Biochemist: How does a helix grip a row of strands where asparagines, serines and threonines sit among cysteines and scattered hydrophobic side chains? Polar groups that get buried need new partners to replace water. That is the problem at this site on a DUF4773 domain-containing protein from Onchocercidae.

The target sequence: MDVTMVVENGSLSDDIDNDTMNATNCQCIRKNCACCMMLNIPKISLNGYACVNITYISEDIGLRLSFSVNGYVYISREISLRNPPPYCLSLPFLKEYAAICIHLRDLKFRKTNIDGCLELDAELYHVHVATVHLGCFSIPI

The starting 74-residue minibinder: DDEEERLFRANRSTNQIFLRRFVRRLRRKARRKGRGTGKLERILARLSSGKPLSPEQMQAVGQEAFEEFQALQQ

Backbone model:
């Protein structure tokens, strides 16, 4: 159950020799994938260990997405598999009028897997201020 | 329901594994640069025992990561 993490905001390329860090910030254990990153986005006052979890539930229900910072889960919901909208959050420790939006991109249904990529967009006053690419997952179904 | 709670626990456990590996990585970088690792060693001991980090310990991990991040931007 080995997983990889990377601090991403300003290009951290390091210690690949022990773990595969830069290929993805995501790893799956059966039907549960996690993409985690230590974030530092000063423009919105976000500094913390963030994780997005994607879990395959069933063909009828689809996926469950959750988002946490420093161990506190701020959203946990079922997600649409057809053109999912971004999920935007105003967190209590963020700057006023700041938001973090979670995007699922390039979602593809394969015979044995669902592939997709996770991206965080930071907004301030509804204006984009930063993008963080968490990585891509391939969750077995 | 019971299945949702099992998934919630599994997510938490997976995220803890990520965090432990991240802190191990920070320790390696600190050692390579000759910096003290006492805080990171205590944090790793707590994570290895399966206990969640305190808010103060999470802040310390963030500060250590921030220092490593700044050093890489030169």
């Amino acid at each position: 159950m080995d997983v990889t993490m990377v601090v991403e905001n300003g290009s951290l390329s390091d210690d690949i020799d022990n773990d595969t860090m830069n290929a993805t910030n995501c790893q799956c254990i059966r039907k549960n994938c996690a993409c985690c990153m230590m974030l530092n986005i000063p423009k919105i006052s976000l500094n913390g260990y963030a994780c997005v979890n994607i879990t395959y539930i069933s063909e009828d229900i689809g996926l469950r997405l959750s988002f946490s910072v420093n161990g506190y889960v701020y959203i946990s919901r079922e997600i649409s598999l057809r053109n999912p909208p971004p999920y935007c959050l105003s967190l209590p420790f963020l700057k006023e009028y700041a938001a973090i939006c979670i995007h699922l991109r390039d979602l593809k249904f394969r015979k044995t897997n669902i592939d997709g990529c996770l991206e965080l967009d930071a907004e301030l006053y509804h204006v984009h201020v930063a993008t963080v690419h968490l990585g891509c997952f391939s969750i077995p179904i | 329901d019971d299945e949702e709670e099992r998934l919630f626990r599994a997510n938490r456990s997976t995220n803890q594994i990520f965090l432990r590996r991240f802190v191990r990585r920070l320790r390696r970088k600190a050692r390579r640069k000759g910096r003290g690792t006492g805080k990171l060693e205590r944090i790793l001991a707590r994570l290895s025992s399966g206990k969640p980090l305190s808010p103060e310990q999470m802040q310390a991990v963030g500060q250590e990561a921030f220092e490593e991040f700044q050093a890489l931007q030169q």

Structural biologist: The binder meets those strands with its first and third helices. All structures and binding effects here are model predictions, and experiments could show something different.

Biochemist: The first step is N15Y. Gain, loss or no change?

Structural biologist: A large predicted loss. The binder's Asn15, in helix 1, rests against target Cys51 and hydrogen-bonds to target Asn53. With tyrosine, no reliable pose emerges. The ring is probably too bulky for a spot suited to a small amide, so the starting design remains the parent sequence.

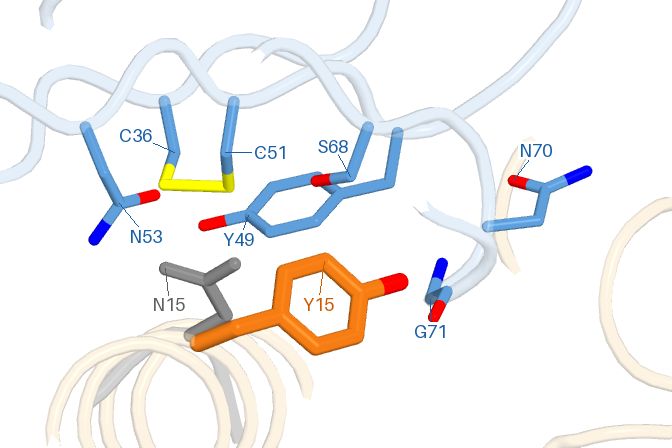
N15Y near target Tyr49, Cys51 and Asn53, with the old side chain gray, the new one orange and target residues blue. In every panel, a dashed line is a polar contact in that particular model; the discussion ignores those that don't recur across predictions.

Biochemist: Does the Q59R variant hold the target more tightly?

Structural biologist: Seemingly yes, in the model. Neither side chain at this helix 3 position makes steady target contact. Binder Phe18 picks up target Asn25, while binder Glu4 loses its salt bridge to target Arg64. That doesn't explain the gain, but the swap joins the parent sequence.

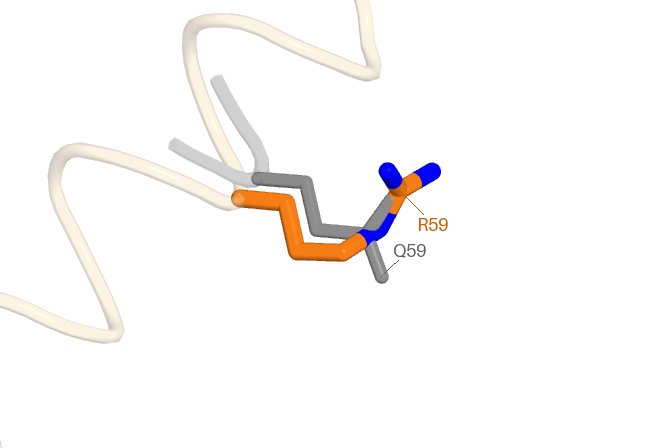
Q59R, with no target residue close enough to draw.

Biochemist: Would you expect L7F with F66I to loosen the hold?

Structural biologist: Yes, the predicted hold loosens sharply. In the parent sequence, Leu7 lies against target Thr55 and Arg64, and Phe66, in helix 3, against target Asn40. The variant has no dependable pose. Both swaps stay hydrophobic, so shape may be the trouble, though either could be responsible.

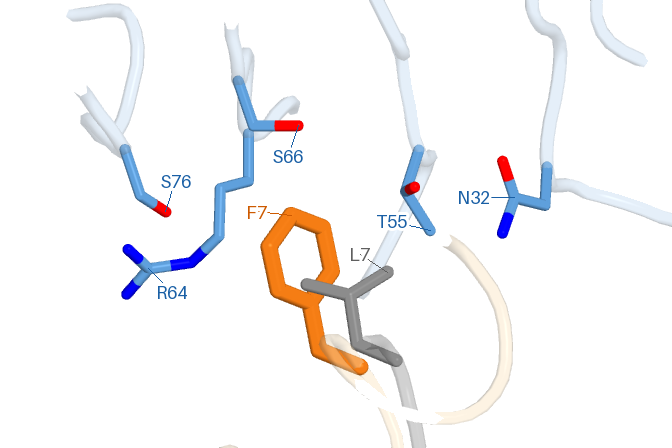
L7F near target Thr55 and Arg64.

Biochemist: Is A10L with G62A harmful or helpful?

Structural biologist: Helpful, by the prediction, and both carry forward. Binder Ala10 only grazes target Asn32, whereas leucine packs against it. Binder Gly62 skims target Met38, while alanine sits on target Asn70. The pose shifts, bringing binder Phe66 and Phe69 onto that methionine. Added carbon plausibly fills gaps, though the swaps share the credit.

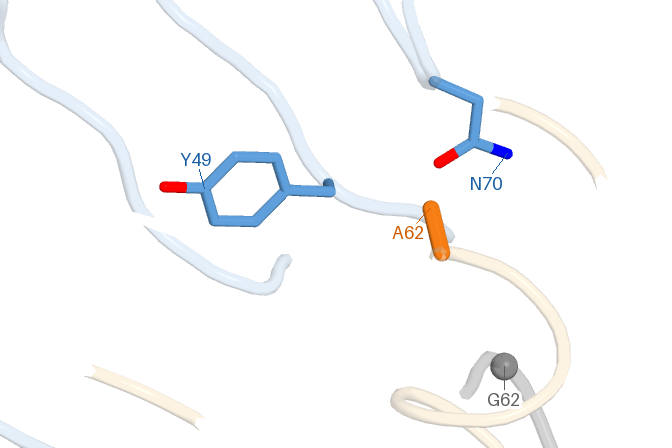
G62A near target Tyr49 and Asn70, with the old binder laid onto the new pose.

Biochemist: Gain, loss or no change from N11R?

Structural biologist: A large computed loss. Like asparagine, this helix 1 arginine touches target Asn53, and it adds a hydrogen bond to target Thr55. But the binder shifts, and its Leu7, Phe8 and Asn15 lose packing. The longer side chain seems hard to accommodate in this parent sequence.

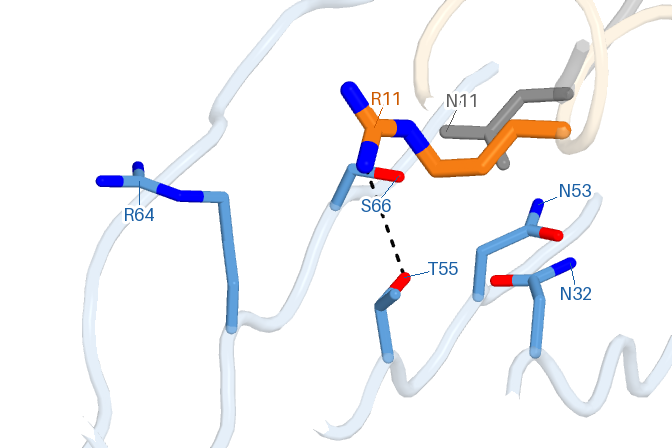
N11R near target Asn53, Thr55 and Arg64.

Biochemist: Do Q63E, E68Q and Q70M together tighten the grip?

Structural biologist: The prediction says yes, and all enter the parent sequence. In helix 3, position 63 still only brushes target Asn70, and 68 has no steady partner. Met70 packs against target Asn40, which glutamine hardly reached, and binder Thr14 gains a hydrogen bond to target Asn32. Methionine's flexible, nonpolar chain is a plausible contributor, but it isn't tested alone.

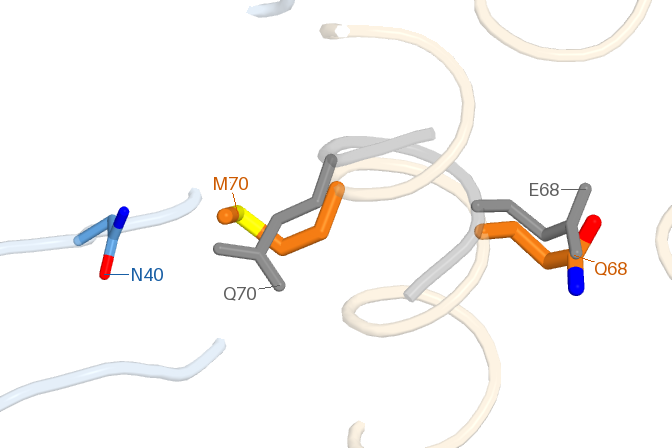
Q70M and E68Q, with target Asn40.

Biochemist: Would you expect R25K to loosen the hold?

Structural biologist: No, the modelled hold is about the same. Arg25, in helix 1, skims target Ile16, Asp19 and Met21. Lysine keeps the charge and hydrogen-bonds to the backbone of target Met1, to no evident benefit. The parent sequence stands.

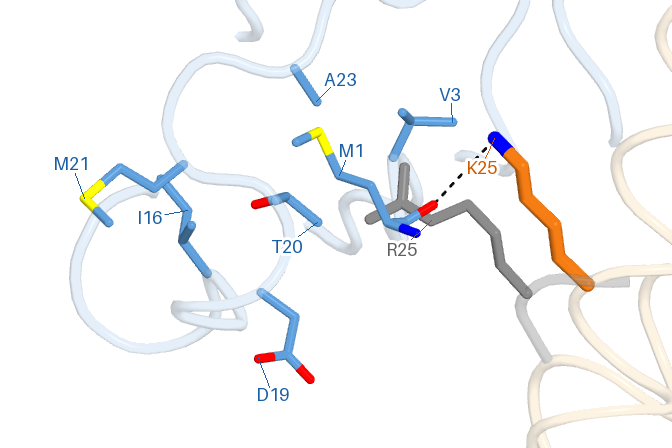
R25K near target Met1, Ile16, Asp19 and Met21.

Biochemist: Is L7E with N11R harmful or helpful?

Structural biologist: Very harmful, the model suggests. Binder Glu7 gives up leucine's packing on target Thr55 and Arg64 without forming a salt bridge. Binder Arg11 loses asparagine's hydrogen bond to target Asn32 and brings its positive charge near that same Arg64. The pose moves, and both swaps may contribute.

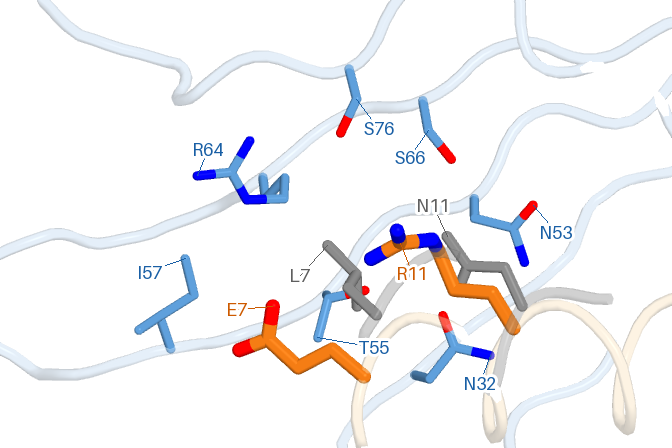
N11R and L7E near target Asn32, Thr55 and Arg64.

Biochemist: R25D with F69P: gain, loss or no change?

Structural biologist: No real predicted change, so neither is kept. Binder Asp25 has no steady partner, and Pro69 abandons phenylalanine's contacts with target Thr20 and Met38. Proline usually disrupts helices, but this one is near the chain's end. As the pose shifts, binder Val61 reaches the methionine, perhaps compensating.

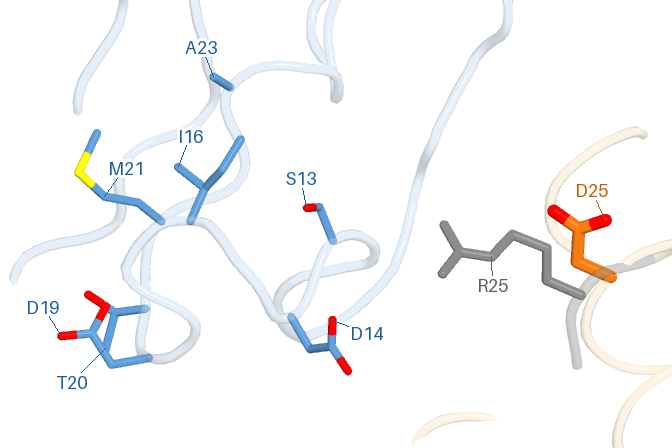
R25D near target Ile16, Asp19 and Met21.

Biochemist: Does a variant with N11R, F22N and F69Y hold on more tightly?

Structural biologist: Seemingly not; its computed grip loosens. Binder Arg11 again lacks the bond to target Asn32. In helix 1, Asn22 loses phenylalanine's packing on target Met38, although binder Tyr69 still touches it. An amide is a poor match for methionine, but the blame can't be divided in this shifted pose.

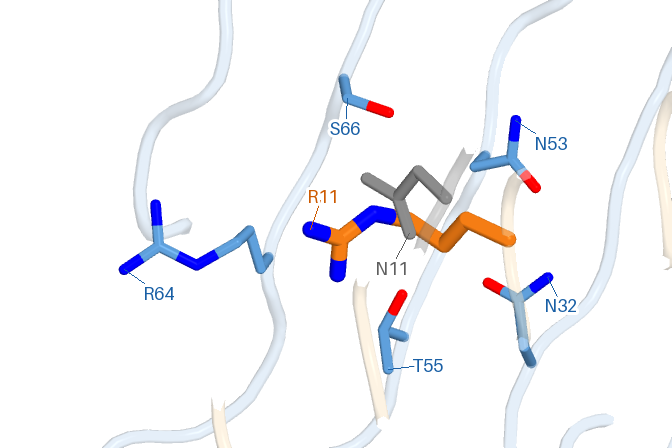
N11R near target Asn32, Asn53 and Arg64.

Biochemist: Would you expect F69Y alone to loosen the hold?

Structural biologist: No, the predicted hold hardly changes. The binder's ring loses target Thr20 but stays on target Met38, so the hydroxyl seems tolerated. The parent sequence keeps phenylalanine.

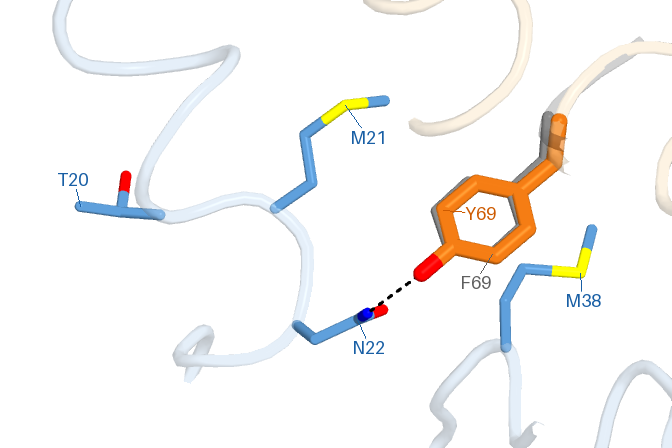
F69Y near target Thr20 and Met38.

Biochemist: Is N11R with F69Y harmful or helpful?

Structural biologist: Apparently harmful, as modelled. Binder Tyr69 contacts target Met21 and Met38. Binder Arg11 trades the hydrogen bond with target Asn32 for one with Thr55, close to the target's positive Arg64, and binder Leu7 loses its packing. Since F69Y alone is neutral, arginine is the likelier cause.

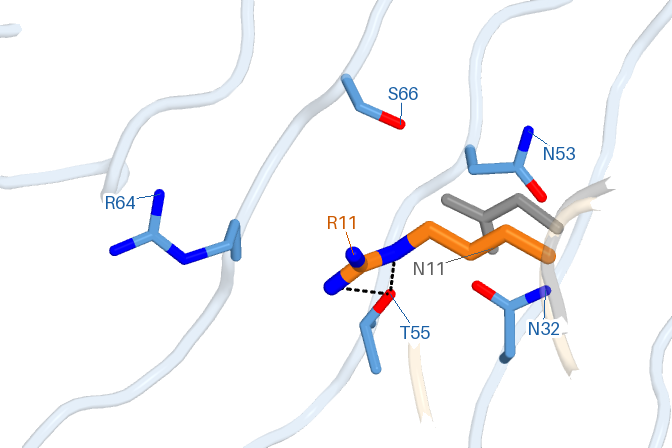
N11R beside target Asn32, Thr55 and Arg64.

Biochemist: Gain, loss or no change from F69I?

Structural biologist: Essentially no computed change, and it isn't adopted. Binder Ile69 keeps target Met38 and exchanges target Thr20 for Val6. An aromatic ring appears unnecessary here.

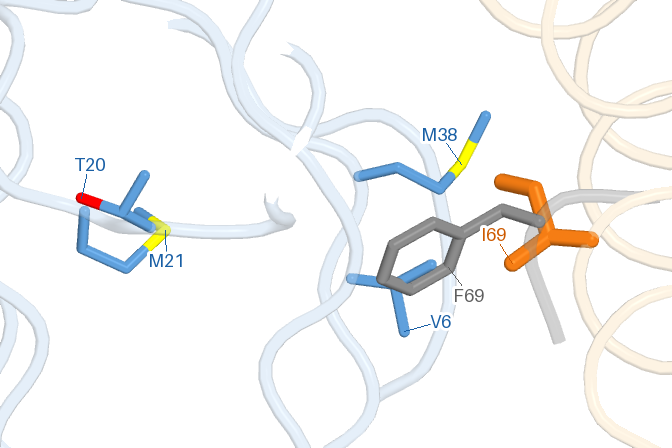
F69I near target Val6, Thr20 and Met38.

Biochemist: Does the R21Y and F69M variant grip more tightly?

Structural biologist: Seemingly not; its predicted grip stays similar. In helix 1, Tyr21 loses arginine's hydrogen bond to target Gln27, while binder Met69 lies against target Val6 and Met38. The pose shifts, and binder Arg28 pairs with target Asp17, so losses and gains may cancel. The parent sequence stays.

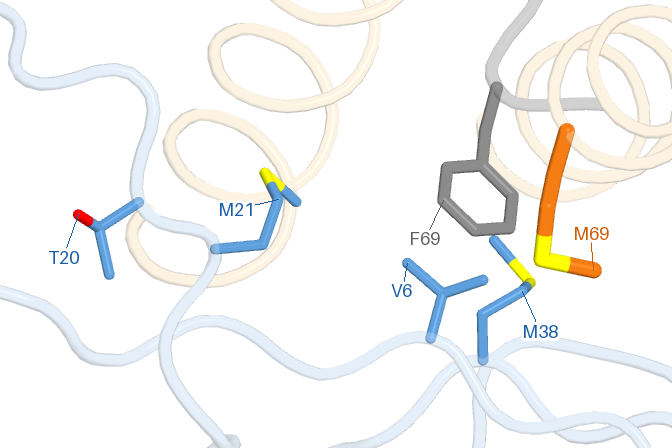
F69M near target Val6, Thr20 and Met38.

Biochemist: Would you expect N11R with F18G to loosen the hold?

Structural biologist: No, the modelled hold tightens, and both swaps carry forward. Binder Arg11 hydrogen-bonds to target Thr55, still near target Arg64. Binder Gly18 gives up phenylalanine's packing on target Gln27 and Ala34. The pose shifts, with binder Leu10 and Thr14 settling on target Ile29. Removing the ring may let helix 1 sit in a way that suits arginine. But similar contacts appear in losing Arg11 variants, and F18G is never tried alone, so that remains a guess.

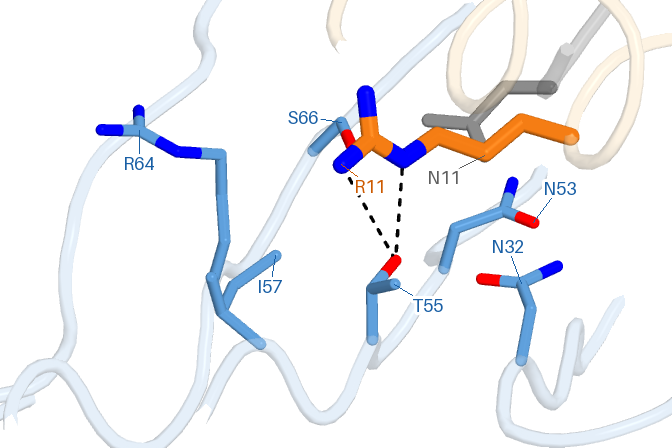
N11R among target Asn53, Thr55, Ile57 and Arg64.

Biochemist: Is R21E with R25Y harmful or helpful?

Structural biologist: Neither, by the prediction, so both are dropped. Binder positions 21 and 25 only graze the target before and after, which probably explains why even a charge reversal matters little.

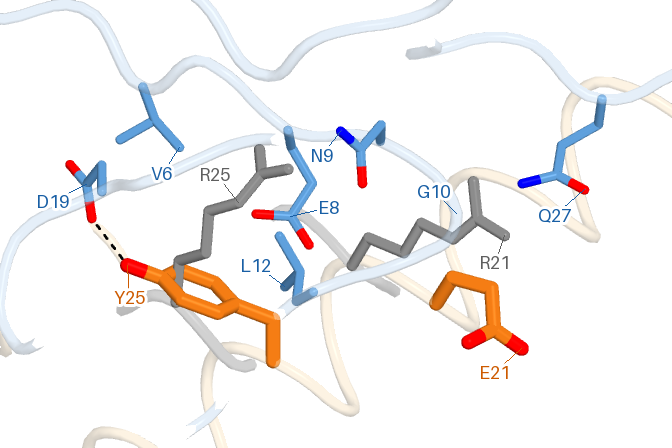
R21E and R25Y near target Val6, Glu8 and Gln27.

Biochemist: Gain, loss or no change from R25N with A65W?

Structural biologist: A large predicted loss. Binder position 25 stays marginal. In helix 3, Ala65 just brushes target Met38, whereas tryptophan presses on it and on target Asn40. The pose shifts, and binder Asn15 loses its backbone hydrogen bond to target Tyr49. Given the tolerance at 25, I suspect the bulky indole displaces the binder.

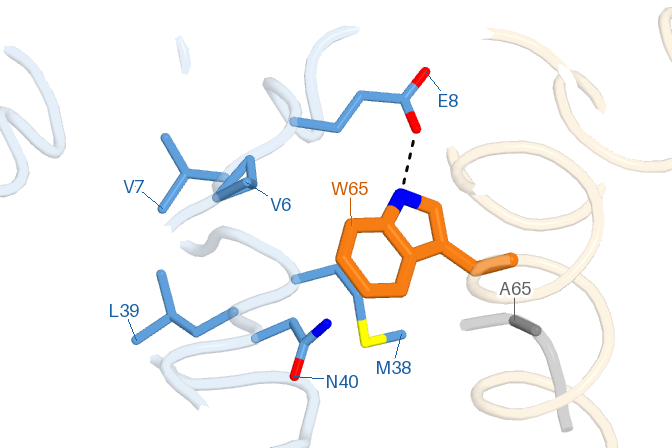
A65W near target Met38 and Asn40, with the old binder laid onto the new pose.

Biochemist: Does the R32M variant hold on more tightly?

Structural biologist: Seemingly not; the computed grip is similar. Methionine loses the salt bridge from Arg32, in helix 1, to target Glu8. That loop charge pair seems to add little, perhaps because water competes for it. The parent sequence keeps arginine.

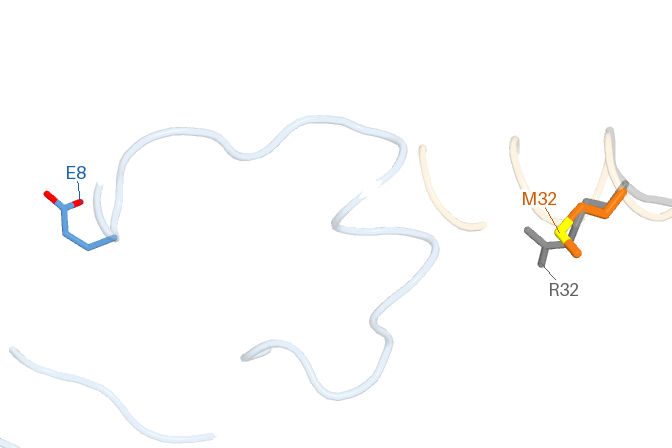
R32M with target Glu8.

Biochemist: Would you expect T14K, F22W and A62F together to loosen the hold?

Structural biologist: Yes, the predicted hold loosens greatly. In the parent sequence, Thr14 nestles among target Gln27, Ile29 and Ala34 and hydrogen-bonds to target Asn32. Binder Phe22 rests on target Met38, and binder Ala62 on target Asn70. The variant yields no trustworthy pose. Every swap adds bulk, so crowding is plausible, but no single culprit can be named.

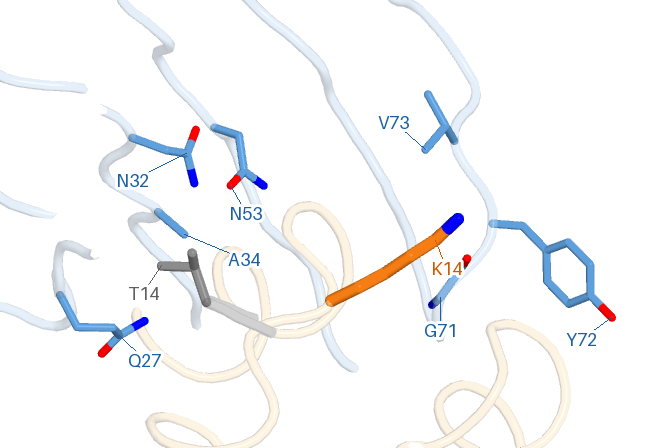
T14K near target Gln27, Asn32 and Ala34, with the variant laid onto the earlier design's pose.

Biochemist: Which design comes out best?

Structural biologist: The one carrying A10L, N11R, F18G, Q59R, G62A, Q63E, E68Q and Q70M. It is predicted to bind far better than the start, with a confidently modelled interface.

Its sequence: DDEEERLFRLRRSTNQIGLRRFVRRLRRKARRKGRGTGKLERILARLSSGKPLSPEQMRAVAEEAFEQFMALQQ

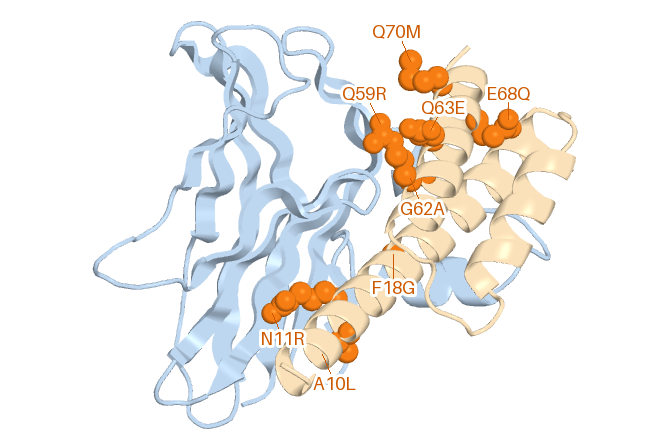
The final complex, target pale blue and binder pale orange, with side chains that differ from the start as orange spheres.

Biochemist: So what does this target want from a binder?

Structural biologist: The predictions favor compact polar side chains in the middle of helix 1: Thr14 bonding to target Asn32, and Asn15 to target Asn53. Nonpolar residues flank them, with binder Leu10 and Ile17 on target Ile29, and binder Leu19 on target Tyr49. Arginine at binder position 11 is favored only alongside glycine at 18.

Target Met38 and Asn40 are covered by hydrophobic side chains, the binder's Phe22, Phe66 and Met70. Binder Ala62 and Arg59 meet target Asn70, and position 65 seems best left small. Binder positions 21, 25, 32 and 69 tolerate varied chemistry. The predictions argue against a large ring at 15, and more tentatively against one at 65 or added bulk at 14, 22 and 62 together. They favor filling small gaps without pushing the helices out of place.